Student: An arginine on the target touches several binder residues at once. What surrounds it?

Tutor: The target is a DUF5615 domain-containing protein from a Pseudomonadota bacterium, and the site mixes charged and polar residues with two prolines. Every structure and binding outcome here is predicted, not measured.

Student: These are the sequences.

Target: MRFIIDENLPPRLATWLTGRGHDAVHVRQNDSLRSDDDVARFAVREGYTIVTKDSDFDPPRFGERVLQLGIGNCSNKALFAWLESNLDQAVARLVSGETYVVLD

Starting binder, a 73-residue minibinder: MRRLTAREVMPVIGLIDYLLRELERRPMSPKRKKRSLKIVDELFKYLAKFDPKDPFVQHARQDLEEIRREVRA

Predicted structure:
Amino acid sequence: MRFIIDENLPPRLATWLTGRGHDAVHVRQNDSLRSDDDVARFAVREGYTIVTKDSDFDPPRFGERVLQLGIGNCSNKALFAWLESNLDQAVARLVSGETYVVLD
Amino acid sequence: MRRLTAREVMPVIGLIDYLLRELERRPMSPKRKKRSLKIVDELFKYLAKFDPKDPFVQHARQDLEEIRREVRA
């Protein structure tokens, strides 16, 4: 899948997703993505699913697809351990046609 | 101090990717450990030029701290 990583998530996540066969970029790789609306419009246009830790994209306003990581505040180590167990379920739900997936 | 531009973000992401790939090639020789720790130190120095409240800086520093811990383990 194609993922765009929200600003409040670590840059390592894009690398981690790419290592698992996904196409992933961080929002900070594009200086024109200044607001949540900019990110959402870009994601729809380019076919990205937004990965975020908060509800800034709830509800979607432009038809964007969202994966919300509901783990709360945690270390990057804890985040990746949790994703190792949970990402495949999230991808399956997105592939099945869910447009807003919360992993909790 | 100011936030990083995309042009400045890209090398940081690339070097973190490199360091993570080096960790996948365990066990690490003493030479590879020394090189990886030097890169970590240079990235900390580079990031220190920017706003410490920049979310990218905060998360990159957290990644570098974990990488350093794993190299030393």

Tutor: That arginine is target R28. The binder meets the site with helices 1 and 3 and two loops.

Student: Following D17T and E70R in the binder, how does binding compare?

Tutor: It is predicted to be worse, so the start remains the running best. In helix 1, T17 adds a hydrogen bond to target T15. In helix 3, however, R70 puts positive charge near target R12, and binder contacts with target N76 and K77 are lost. Repulsion is plausible, though neither substitution is isolated.

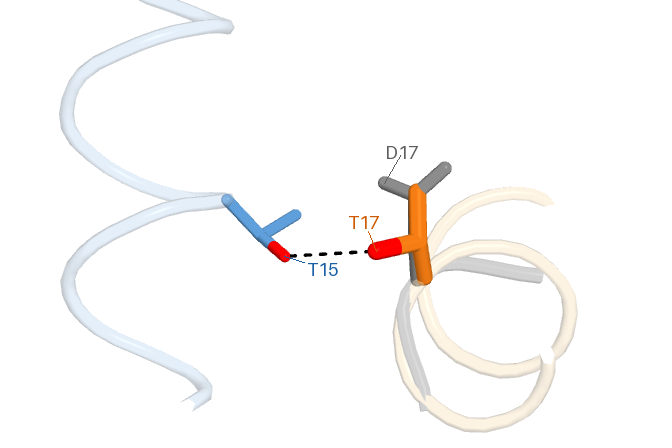
D17T beside target T15, with the old side chain gray, the new one orange and target residues blue. Each close-up shows one of several predicted models, with close polar atoms joined by dashes; the discussion ignores those that don't recur across predictions.

Student: Were the binder to carry F56W, how would it fare?

Tutor: Likely worse. This helix 3 ring rests against target P11 and R28. Tryptophan also reaches target H26, but binder P55 loses contact with target E7, so the extra bulk may displace its neighbor.

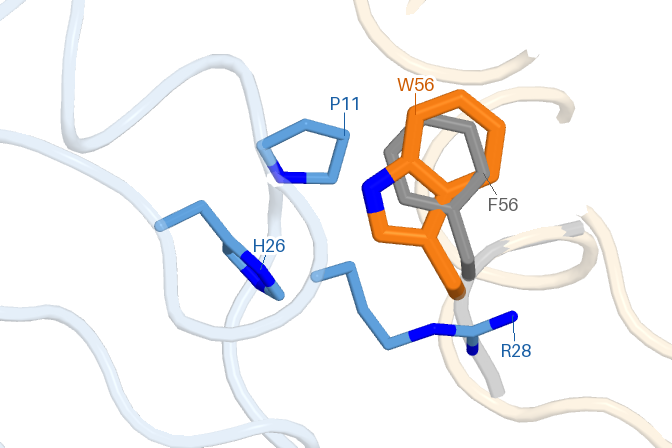
F56W with target P11, H26 and R28.

Student: Does I13D give better affinity?

Tutor: Yes, by prediction, and it becomes the running best. In helix 1, isoleucine touches target P11 and Q29, while aspartate keeps only P11. Binder D63 gains a salt bridge to target R12. A small acid may suit this arginine-rich surface better.

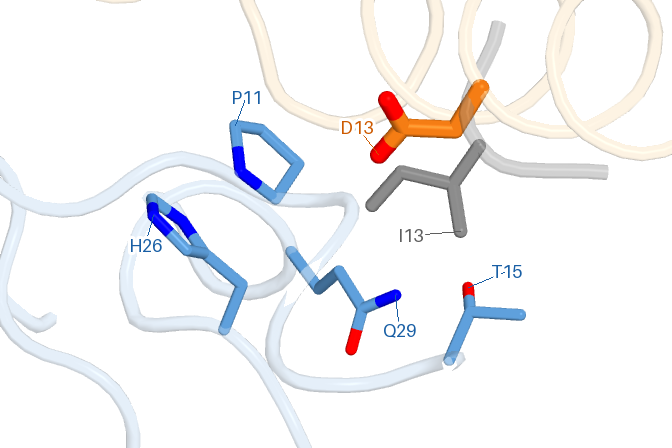
I13D with target P11, T15, H26 and Q29.

Student: Would L4D with D63E strengthen the grip?

Tutor: No, the predicted grip is far weaker, with no reliable placement of the binder. Beforehand, loop residue L4 makes a backbone hydrogen bond to target R28, and D63 in helix 3 engages target R12 and N76. This variant alone cannot apportion the blame.

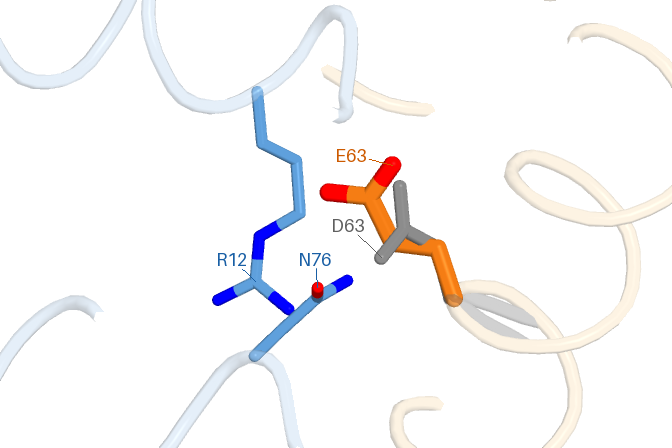
D63E near target R12 and N76, with the variant laid onto the earlier design's pose.

Student: What would you anticipate from H59N?

Tutor: Essentially no predicted change, so it is not kept. In helix 3, histidine lies along target L9, P10 and P11 and hydrogen-bonds to the backbone of E7 and L9. Asparagine instead bonds to N76 and the backbone of N8, perhaps an even trade.

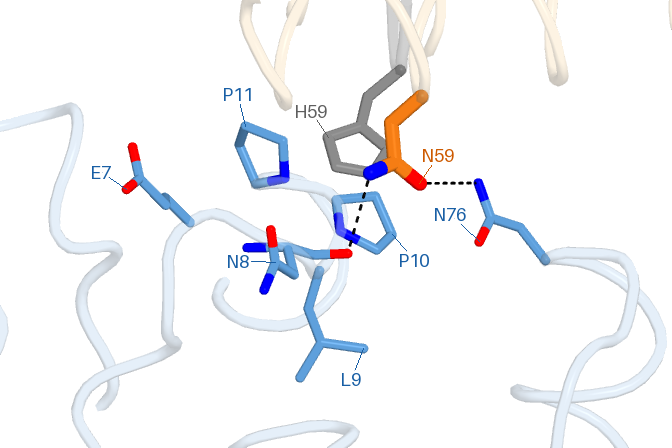
H59N with target E7, N8, L9, P10, P11 and N76.

Student: After D63E alone, does binding go down?

Tutor: No, it stays level in the prediction, and D63 is retained. Glutamate preserves the salt bridge to target R12 and the hydrogen bond to N76. That points to L4D as the likely trouble in the earlier pair.

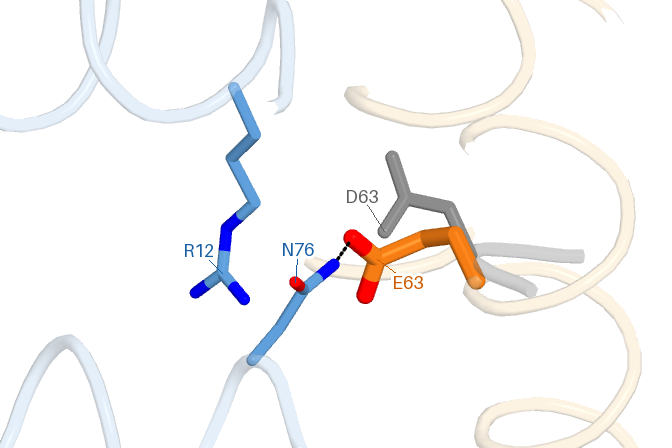
D63E with target R12 and N76.

Student: Following D63P, how does the binder compare?

Tutor: It is predicted to bind worse. Proline only grazes target R12, giving up the salt bridge and the bond to N76, and it may distort the helix. This position seems to need its acid.

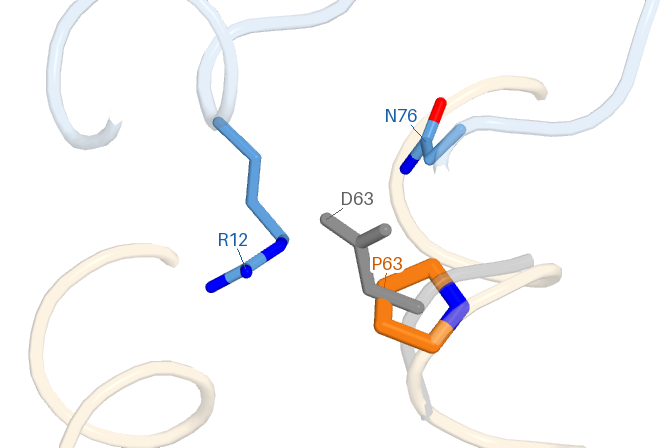
D63P with target R12 and N76.

Student: How would the binder fare carrying D17N?

Tutor: Likely on par, so the running best stands. Aspartate now only brushes target T15, whereas asparagine hydrogen-bonds to it. The added bond brings no evident benefit.

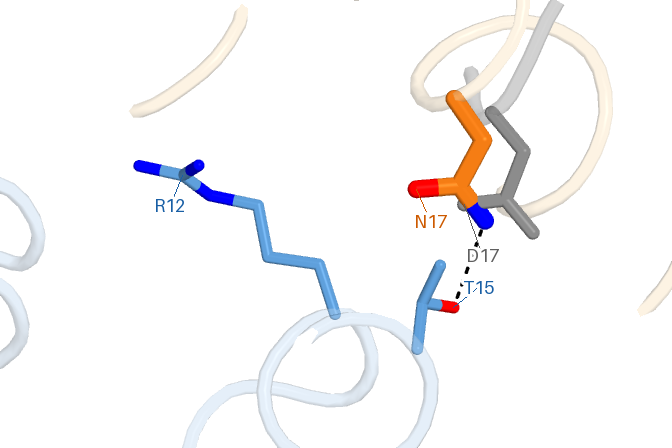
D17N with target R12 and T15.

Student: Does D17M with Y46F improve affinity?

Tutor: Yes, predicted affinity rises, and both are carried forward. Methionine lies against target R12 and T15, and binder D13 gains a hydrogen bond to the R12 backbone. Position 46, in helix 2, makes no lasting target contact either way. Methionine's flexible nonpolar chain could be the reason, but the two substitutions are not separated.

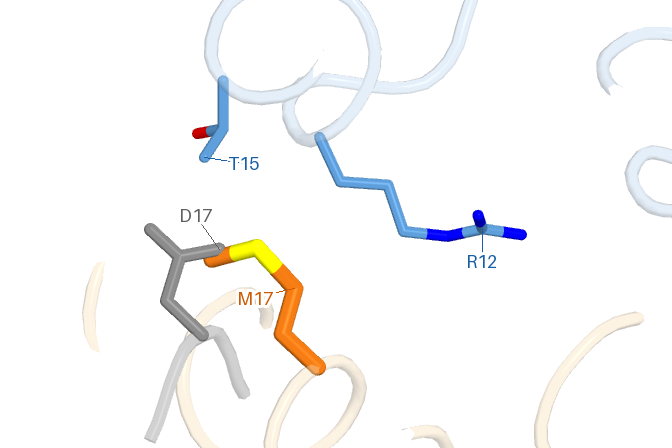
D17M with target R12 and T15.

Student: Would L4V with F56Y tighten the hold?

Tutor: No, the modelled hold is far weaker. V4 keeps the backbone bond to target R28, and Y56 touches R28 as well as P11. Yet binder D13 loses P11 and its R12 backbone bond, and binder M10 loses target Q29. Helix 1 may be displaced, by either substitution or both.

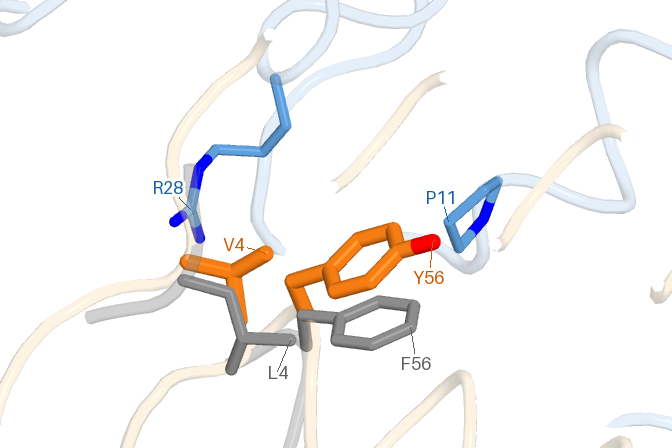
F56Y and L4V with target P11 and R28.

Student: What would you expect from R3E?

Tutor: A predicted decline. This binder loop arginine forms a salt bridge with target E7 and lies against R28 and R34 despite their like charge. Glutamate loses all that and sits near the negative E7, which probably repels it.

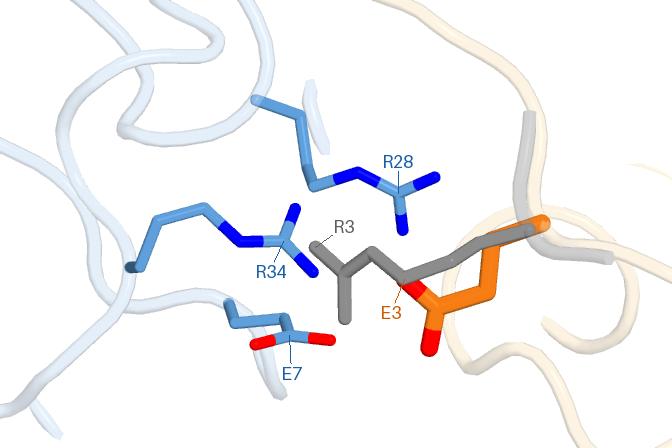
R3E with target E7, R28 and R34.

Student: After D13E and H59R, does binding drop?

Tutor: Yes, steeply, in the prediction. Both keep their predecessors' contacts, and E13 adds a salt bridge to target R12. Elsewhere, binder Q62 loses target S75 and N76, and binder E66 loses its salt bridge to K77. The longer side chains may crowd the interface, though their own contacts don't explain the drop.

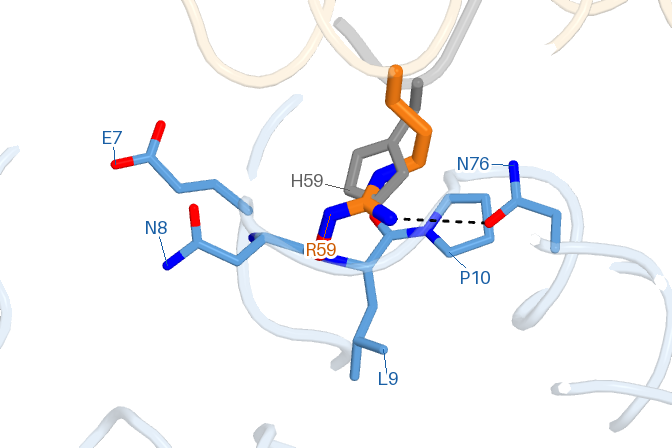
H59R with target E7, N8, L9, P10 and N76.

Student: Following A6P, where does the binder stand?

Tutor: It is predicted to bind worse. In helix 1, A6 touches target Q29 and makes a backbone hydrogen bond to D31. Proline touches both but loses that bond, presumably because it has no amide hydrogen to donate.

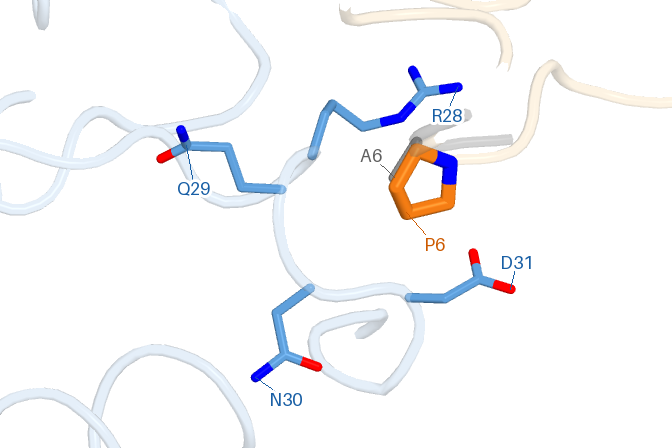
A6P with target R28, Q29, N30 and D31.

Student: Were it to carry V9E and Q62L, how would it do?

Tutor: Likely far worse, and no dependable pose emerges. V9 in helix 1 normally nestles against target R28, while Q62 in helix 3 touches S75 and bonds to the N76 backbone. Charging a nonpolar contact or removing a polar one could each be costly.

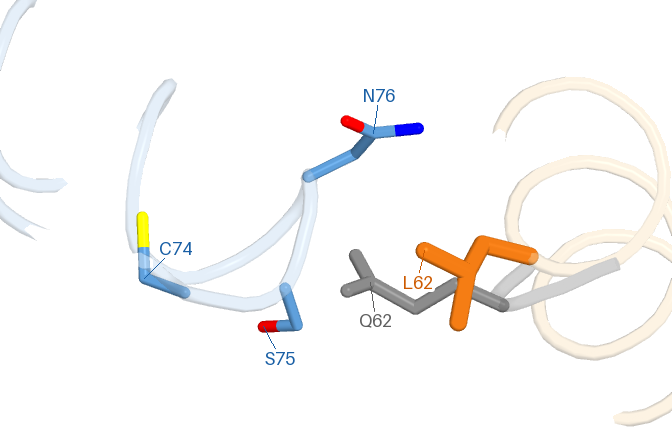
Q62L with target C74, S75 and N76.

Student: Does H59A give better affinity?

Tutor: No, predicted affinity is far poorer. Histidine here spans target N8, L9 and P10, bonding to N76 and the N8 backbone. Alanine just skims P10, and binder Q62 loses its contacts too. A methyl group seems too little to hold this patch.

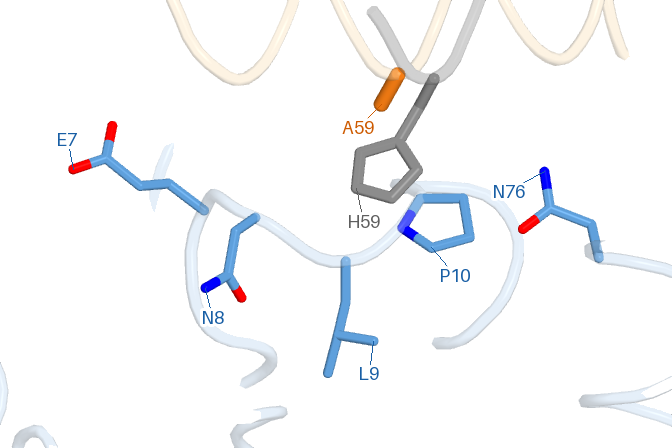
H59A with target E7, N8, L9, P10 and N76.

Student: Would D54Y strengthen the grip?

Tutor: No, the computed grip weakens sharply, leaving the binder's position uncertain. This loop aspartate forms a salt bridge with target R28. Tyrosine removes the charge and adds bulk, and either could matter.

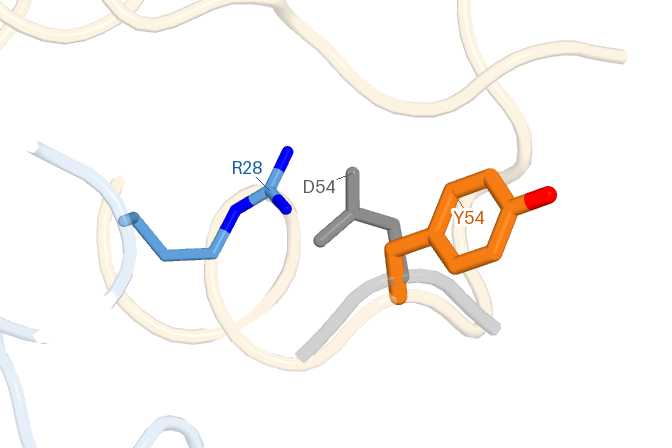
D54Y with target R28.

Student: What would you anticipate from H59N on the current running best?

Tutor: A predicted improvement, and it is kept. Asparagine retains contact with target P10 and the hydrogen bond to N76, giving up N8 and L9, while binder P55 gains N8. The contacts don't clearly explain the gain. The same substitution is neutral before D17M and Y46F, so its value appears to depend on context.

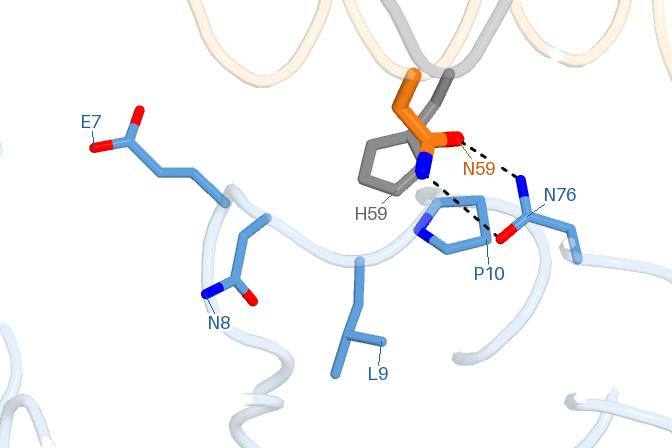
H59N with target E7, N8, L9, P10 and N76.

Student: Which design is best overall?

Tutor: The one carrying I13D, D17M, Y46F and H59N. It is predicted to bind far better than the start, with a confidently modelled interface.

Final binder: MRRLTAREVMPVDGLIMYLLRELERRPMSPKRKKRSLKIVDELFKFLAKFDPKDPFVQNARQDLEEIRREVRA

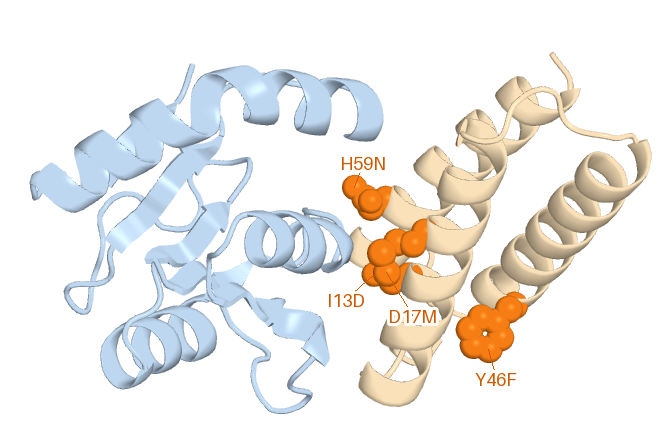
The whole final complex, with the target pale blue, the binder pale orange and side chains that differ from the start as orange spheres.

Student: So what does this target want from a binder?

Tutor: Around target R28, the predictions favor an acid at binder position 54, with L4 and V9 left nonpolar. They favor R3 facing target E7, and A6 with its backbone free to bond to D31.

Near target P11 and R12, they favor aspartate at binder 13, phenylalanine at 56 and either acid at 63. Methionine at 17 is favored too, though only in company with F46. Between target P10 and N76, binder 59 does best with a medium-sized polar side chain, asparagine in the final setting.

They disfavor proline at 6 or 63, an acid at 3, alanine at 59, tyrosine at 54 and tryptophan at 56. Arginine at 59 or 70 is suspect, on the evidence of paired substitutions only.